# Mutating a minibinder against a bacterial ACT domain-containing protein

The target sequence, from an ACT domain-containing protein of the bacterial candidate phyla: MSSTKEFRISLPNQPGQLVRVCEALSQRNVNIRTIAGIAGTNRLAMVTDQEDPTKEVLQKLGLSFEEVELLTVRLVDKPGTLAGFARKLADANINIESIYRLGVTADGVEVAFTVSDIDKAKPVLGL

The starting minibinder, 78 residues long: SSKFRKLAASKLKNFKNMSIQSAIAVVLDILEFLPDANWFIAVEGDTITLTLQKGDKVRSITFDKNASDLAEFLEEFE

The site combined a strand edge, a sheet face and a helix. The binder's first strand paired with target Glu97 and Ile99, while its second helix lay against target Leu82, Ala83, Ala86 and Arg87. All structures and binding outcomes described here were computed, not measured.

## Round 1: Ala25 to Glu

Glutamate at position 25, in the binder's second helix, increased predicted affinity. Alanine had touched target Ala86 and Arg87; glutamate lay against Ala83 and formed a salt bridge with Arg87. That charge pairing probably explained the gain, and the mutation was kept.

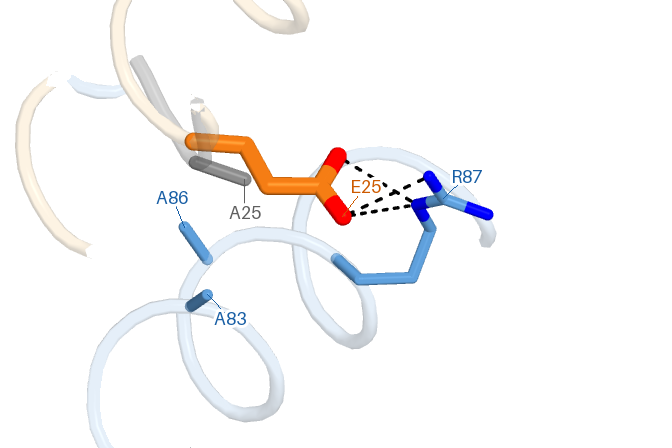
Ala25 to Glu beside target Ala83, Ala86 and Arg87, with the old side chain gray, the new one orange and target residues blue. Only one of the repeated predictions is pictured each time, with dashes for its possible hydrogen bonds; the text goes by what most predictions agree on, which may be fewer bonds.

## Round 2: Ile41 to Val, Asn66 to Asp

This pair ranked lower than the best design so far and was dropped. Valine preserved the first strand's pairing with target Ile99, but binder Ile24 lost contact with target Ile96. Loop position 66 made no stable target contact, so looser packing around the smaller valine seemed the likelier cause.

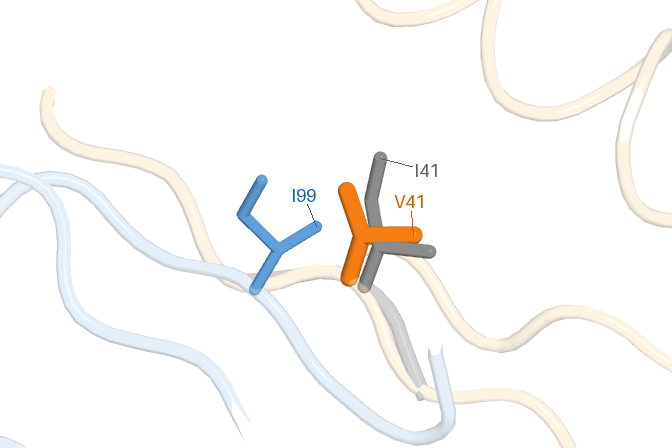
Ile41 to Val beside target Ile99.

## Round 3: Glu25 to Asp, Pro35 to Asn, Glu44 to Asp, Thr62 to Ile

Predicted affinity fell sharply, and the set was rejected. No reliable complex emerged. Binder Glu25 and first-strand Glu44 had formed salt bridges with target Arg87 and Arg43, respectively, which shorter aspartates might not reach. The changes at loop Pro35 and third-strand Thr62 could also have contributed.

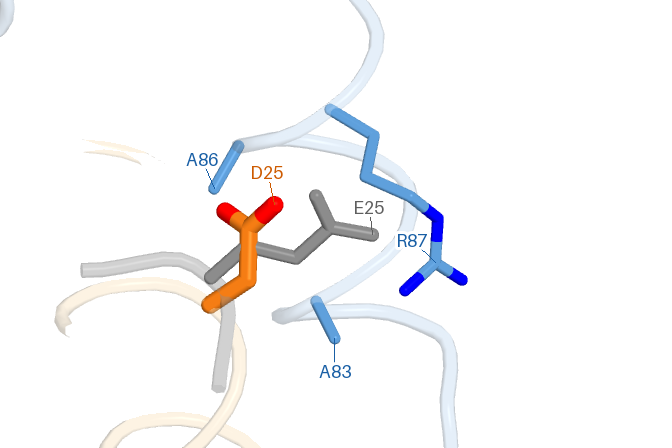
Glu25 to Asp near target Ala83, Ala86 and Arg87.

## Round 4: Glu32 to Arg

This second-helix mutation was predicted to be strongly deleterious and was discarded. Glutamate had hydrogen-bonded to the backbone of target Gly80, Thr81 and Leu82; the arginine variant could not be placed reliably. Backbone amides at the start of a helix suit negative charge, and probably accommodated a long cation poorly.

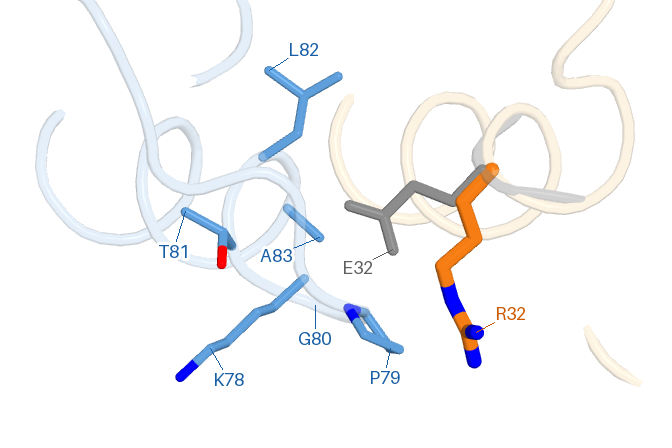
Glu32 to Arg beside target Lys78 through Ala83.

## Round 5: Ile24 to Leu, Ile41 to Val

Together these were expected to reduce affinity, and neither was retained. Second-helix Leu24 still touched target Ile96, and binder Val41 still paired with target Ile99. However, binder Gln21 lost its packing and hydrogen bond to Ile96, suggesting that small changes of shape disturbed neighbors.

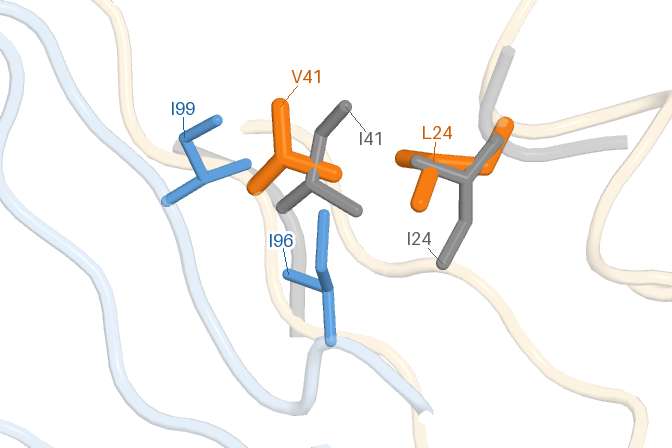
Ile24 to Leu and Ile41 to Val with target Ile96 and Ile99.

## Round 6: Asp29 to Gly, Ala37 to Phe, Ile41 to Gly, Thr49 to Arg

The model rated this variant far less likely to bind, and it was set aside. Its placement was uncertain. The glycines removed side chains that had touched target Ala83 and Ile99, perhaps also loosening the binder's helix and strand. Added bulk at loop position 37 and second-strand position 49 offered other explanations.

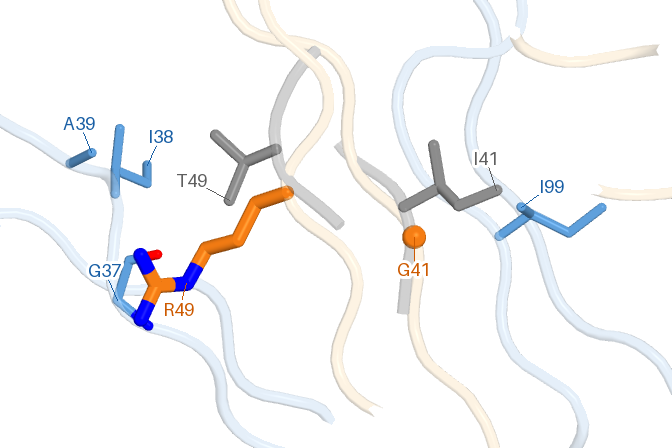
Ile41 to Gly and Thr49 to Arg with target Gly37, Ile38, Ala39 and Ile99.

## Round 7: Phe15 to Ile, Ser22 to Asp, Phe33 to Tyr, Ile48 to Leu

This combination ranked higher and became the best design so far. In the second helix, Asp22 formed a salt bridge with target Arg87, where serine had made no lasting contact. The other mutated residues, in the binder's helices and second strand, did not consistently touch the target. Charge pairing was a plausible cause, though not isolated.

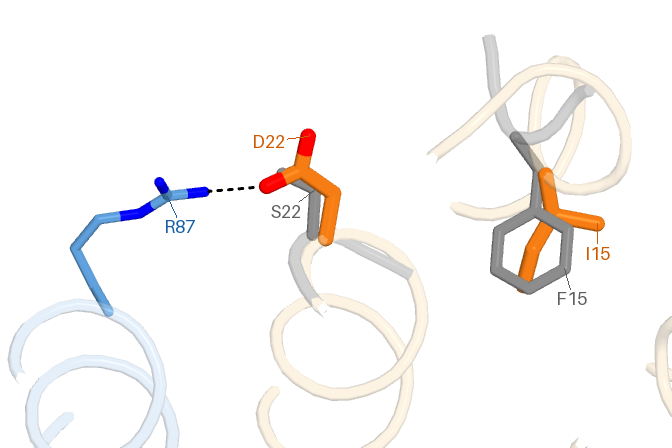
Ser22 to Asp and Phe15 to Ile, shown with target Arg87.

## Round 8: Glu32 to Trp, Val43 to Met

Predicted affinity decreased, so the pair was dropped. Tryptophan hydrogen-bonded to target Asp77 and Lys78, replacing glutamate's bonds to Gly80 and Leu82. First-strand Met43 maintained the pairing with target Glu97. The bulky indole may have fitted poorly, although methionine could have shared responsibility.

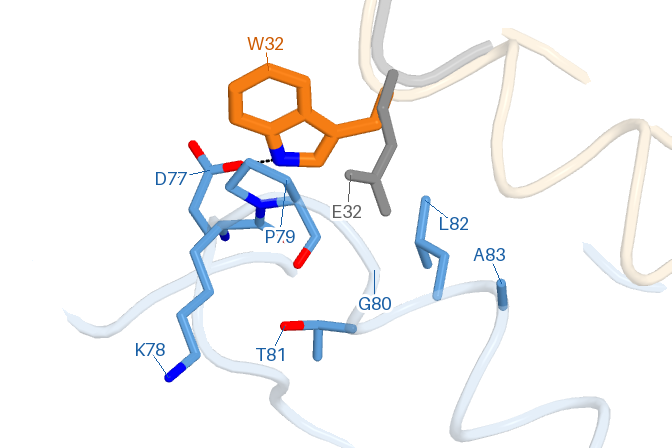
Glu32 to Trp beside target Asp77 through Ala83.

## Round 9: Gln21 to Ala, Trp39 to Tyr

This variant ranked far lower and was rejected. It had no dependable binding arrangement. Alanine could not reproduce the hydrogen bond from second-helix Gln21 to target Ile96. Tyrosine offered less surface than first-strand Trp39, which had rested against target Leu82, Ile99, Tyr100 and Arg101. Either change might have mattered.

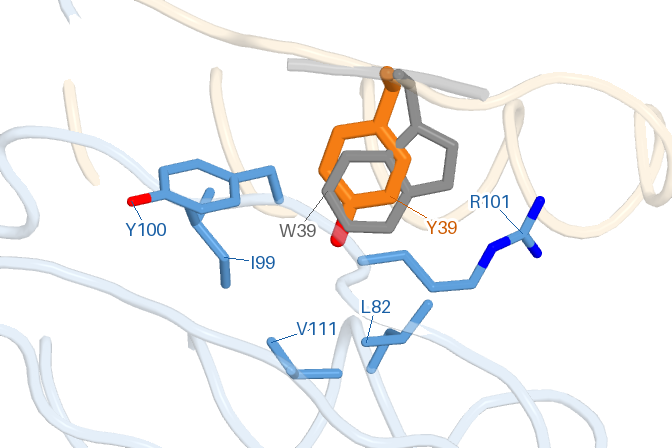
Trp39 to Tyr, overlaid on the earlier pose, among target Leu82, Ile99, Tyr100 and Arg101.

## Round 10: Gln21 to Asn

Asparagine was predicted to be deleterious, and glutamine stayed. The shorter amide hydrogen-bonded to target Asn95 instead of the Ile96 backbone, and no longer packed against Ile96. With the functional group unchanged, reach appeared to be what mattered.

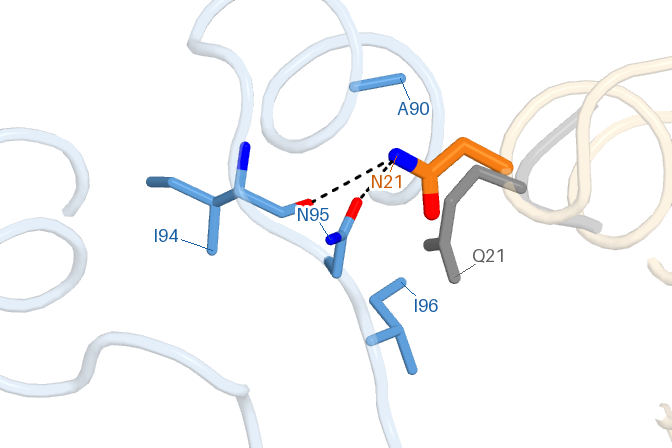
Gln21 to Asn near target Ala90, Asn95 and Ile96.

## Round 11: Val43 to Ile, Glu44 to Leu

These first-strand mutations lowered predicted affinity and were not kept. Leucine still touched target Ile38 but gave up the salt bridge to target Arg43. Binder Ile43 reached target Ile96 while binder Gln21 and Ile24 lost their packing there, possibly through crowding.

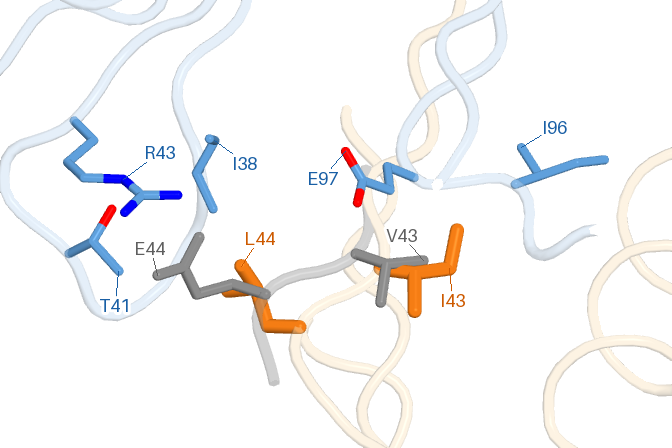
Val43 to Ile and Glu44 to Leu with target Ile38, Arg43, Ile96 and Glu97.

## Round 12: Ile24 to Phe, Asp29 to Lys

Binding became much less likely, by the model, and the pair was discarded. No trustworthy complex was available to explain why. Phenylalanine may have crowded target Ile96, or lysine may have brought unfavorable positive charge near target Arg87.

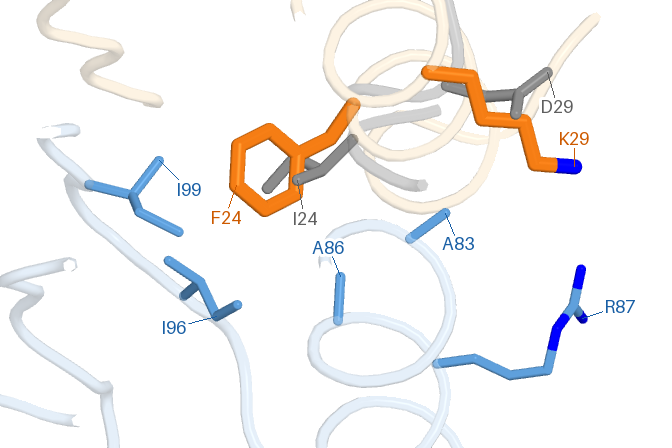
Ile24 to Phe and Asp29 to Lys with target Ala83, Arg87, Ile96 and Ile99.

## Round 13: Ile24 to Phe, Glu32 to Trp, Asn38 to Ser, Glu44 to Trp

This set was expected to reduce affinity greatly and was rejected. Phenylalanine spread across target Ala86, Ile96 and Ile99, perhaps displacing binder Gln21, which lost its hold on Ile96. The tryptophans forfeited the glutamates' hydrogen bonds and salt bridge, and first-strand Ser38 lost a marginal contact with target Arg101.

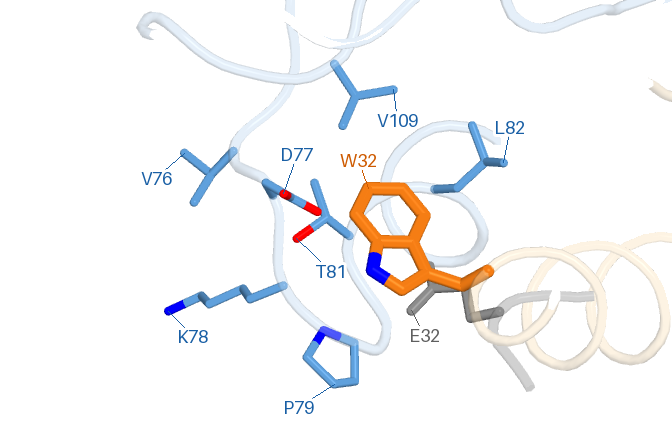
Glu32 to Trp near target Asp77, Lys78 and Pro79.

## Round 14: Ile41 to Val, Val43 to Ile

The swap ranked far lower and was dropped. Both positions kept their packing and backbone pairing with target Ile99 and Glu97, so the contacts did not explain the decline.

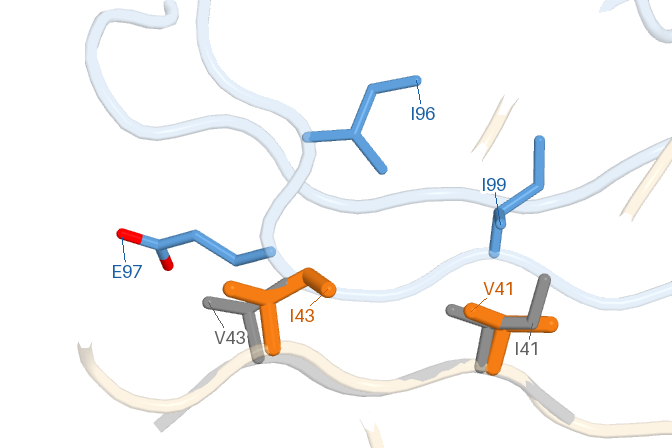
Ile41 to Val and Val43 to Ile beside target Ile96, Glu97 and Ile99.

## Round 15: Gln21 to Arg, Leu28 to Gln, Glu32 to Leu, Ala42 to Gln

Predicted affinity dropped steeply, and none was carried forward. The binder sat differently, with Arg21 bridging to target Glu23 and first-strand Gln42 touching target Thr34. Second-helix positions 28 and 32 lost contact with target Leu82. Removing hydrophobic packing and hydrogen bonds together may have undermined the original arrangement.

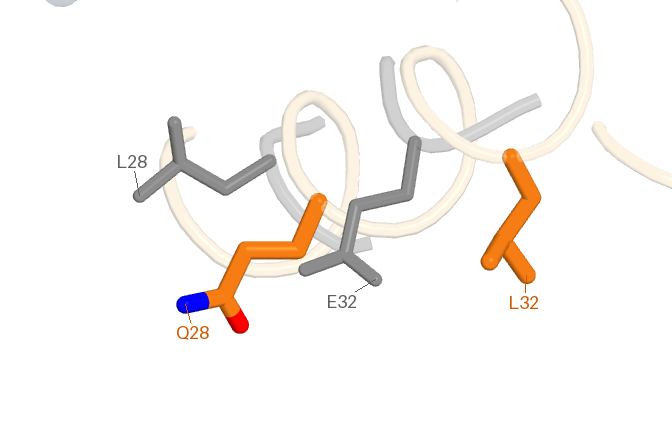
Glu32 to Leu and Leu28 to Gln, with the old binder overlaid on the new pose and no target residue close enough to draw.

## Round 16: Glu32 to Ser, Val58 to Lys

This pair was predicted to be beneficial and was adopted. Serine only grazed the segment that glutamate had hydrogen-bonded, while third-strand Lys58 gained a hydrogen bond to the backbone of target Ile35, where valine had no stable contact. Binder Leu28, Tyr33 and Asn38 gained interactions with target Ile99, Pro79 and Arg101, respectively. Lysine's reach, closer seating around the small serine, or both may have helped.

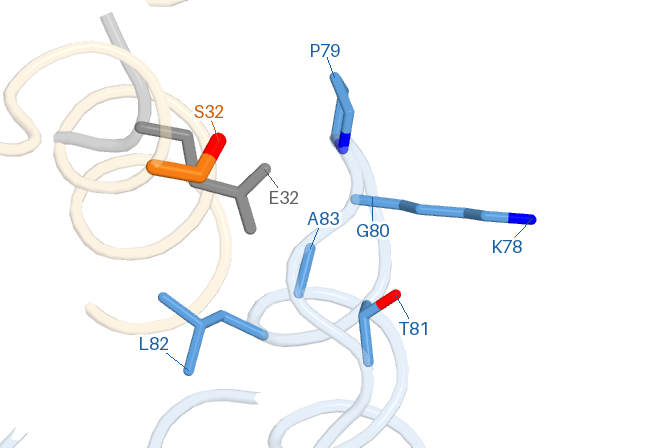
Glu32 to Ser beside target Lys78 through Ala83.

## Round 17: Glu44 to Val

Valine was predicted to be roughly neutral, and glutamate stayed. Contact with target Ile38 persisted, while salt bridges to target Arg8 and Arg43 disappeared. Those bridges apparently added little overall, perhaps because pairing charges costs them hydration.

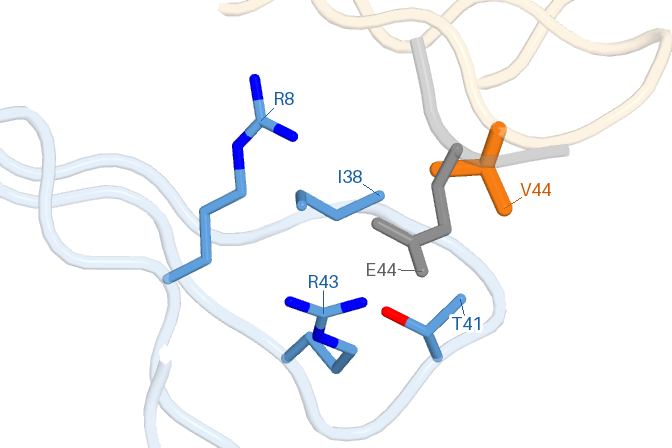
Glu44 to Val near target Arg8, Ile38, Thr41 and Arg43.

## What the predictions favored

The best design overall came from round 16 and ranked far above the start. It carried Phe15 to Ile, Ser22 to Asp, Ala25 to Glu, Glu32 to Ser, Phe33 to Tyr, Ile48 to Leu and Val58 to Lys.

Its sequence: SSKFRKLAASKLKNIKNMSIQDAIEVVLDILSYLPDANWFIAVEGDTLTLTLQKGDKKRSITFDKNASDLAEFLEEFE

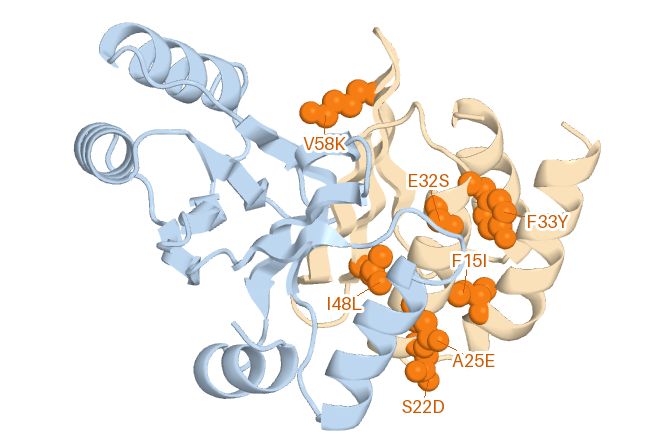
The final complex, with the target pale blue, the binder pale orange and mutated side chains as orange spheres.

The predictions favored a binder strand paired along target Glu97 through Arg101, with aromatic Trp39 and Phe40 and branched Ile41 and Val43. On the binder's helix, they favored a long amide at 21, aliphatic residues at 24 and 28, and an acid at 25 facing target Arg87. Asp22, Ser32 and Lys58 were supported only in combinations, and position 44 did not require a charge.

Single mutations argued against arginine at binder position 32 and a shorter amide at 21. Combined mutations, less conclusively, argued against shrinking Ile41, enlarging Val43, or placing bulky aromatics at 24 or 32.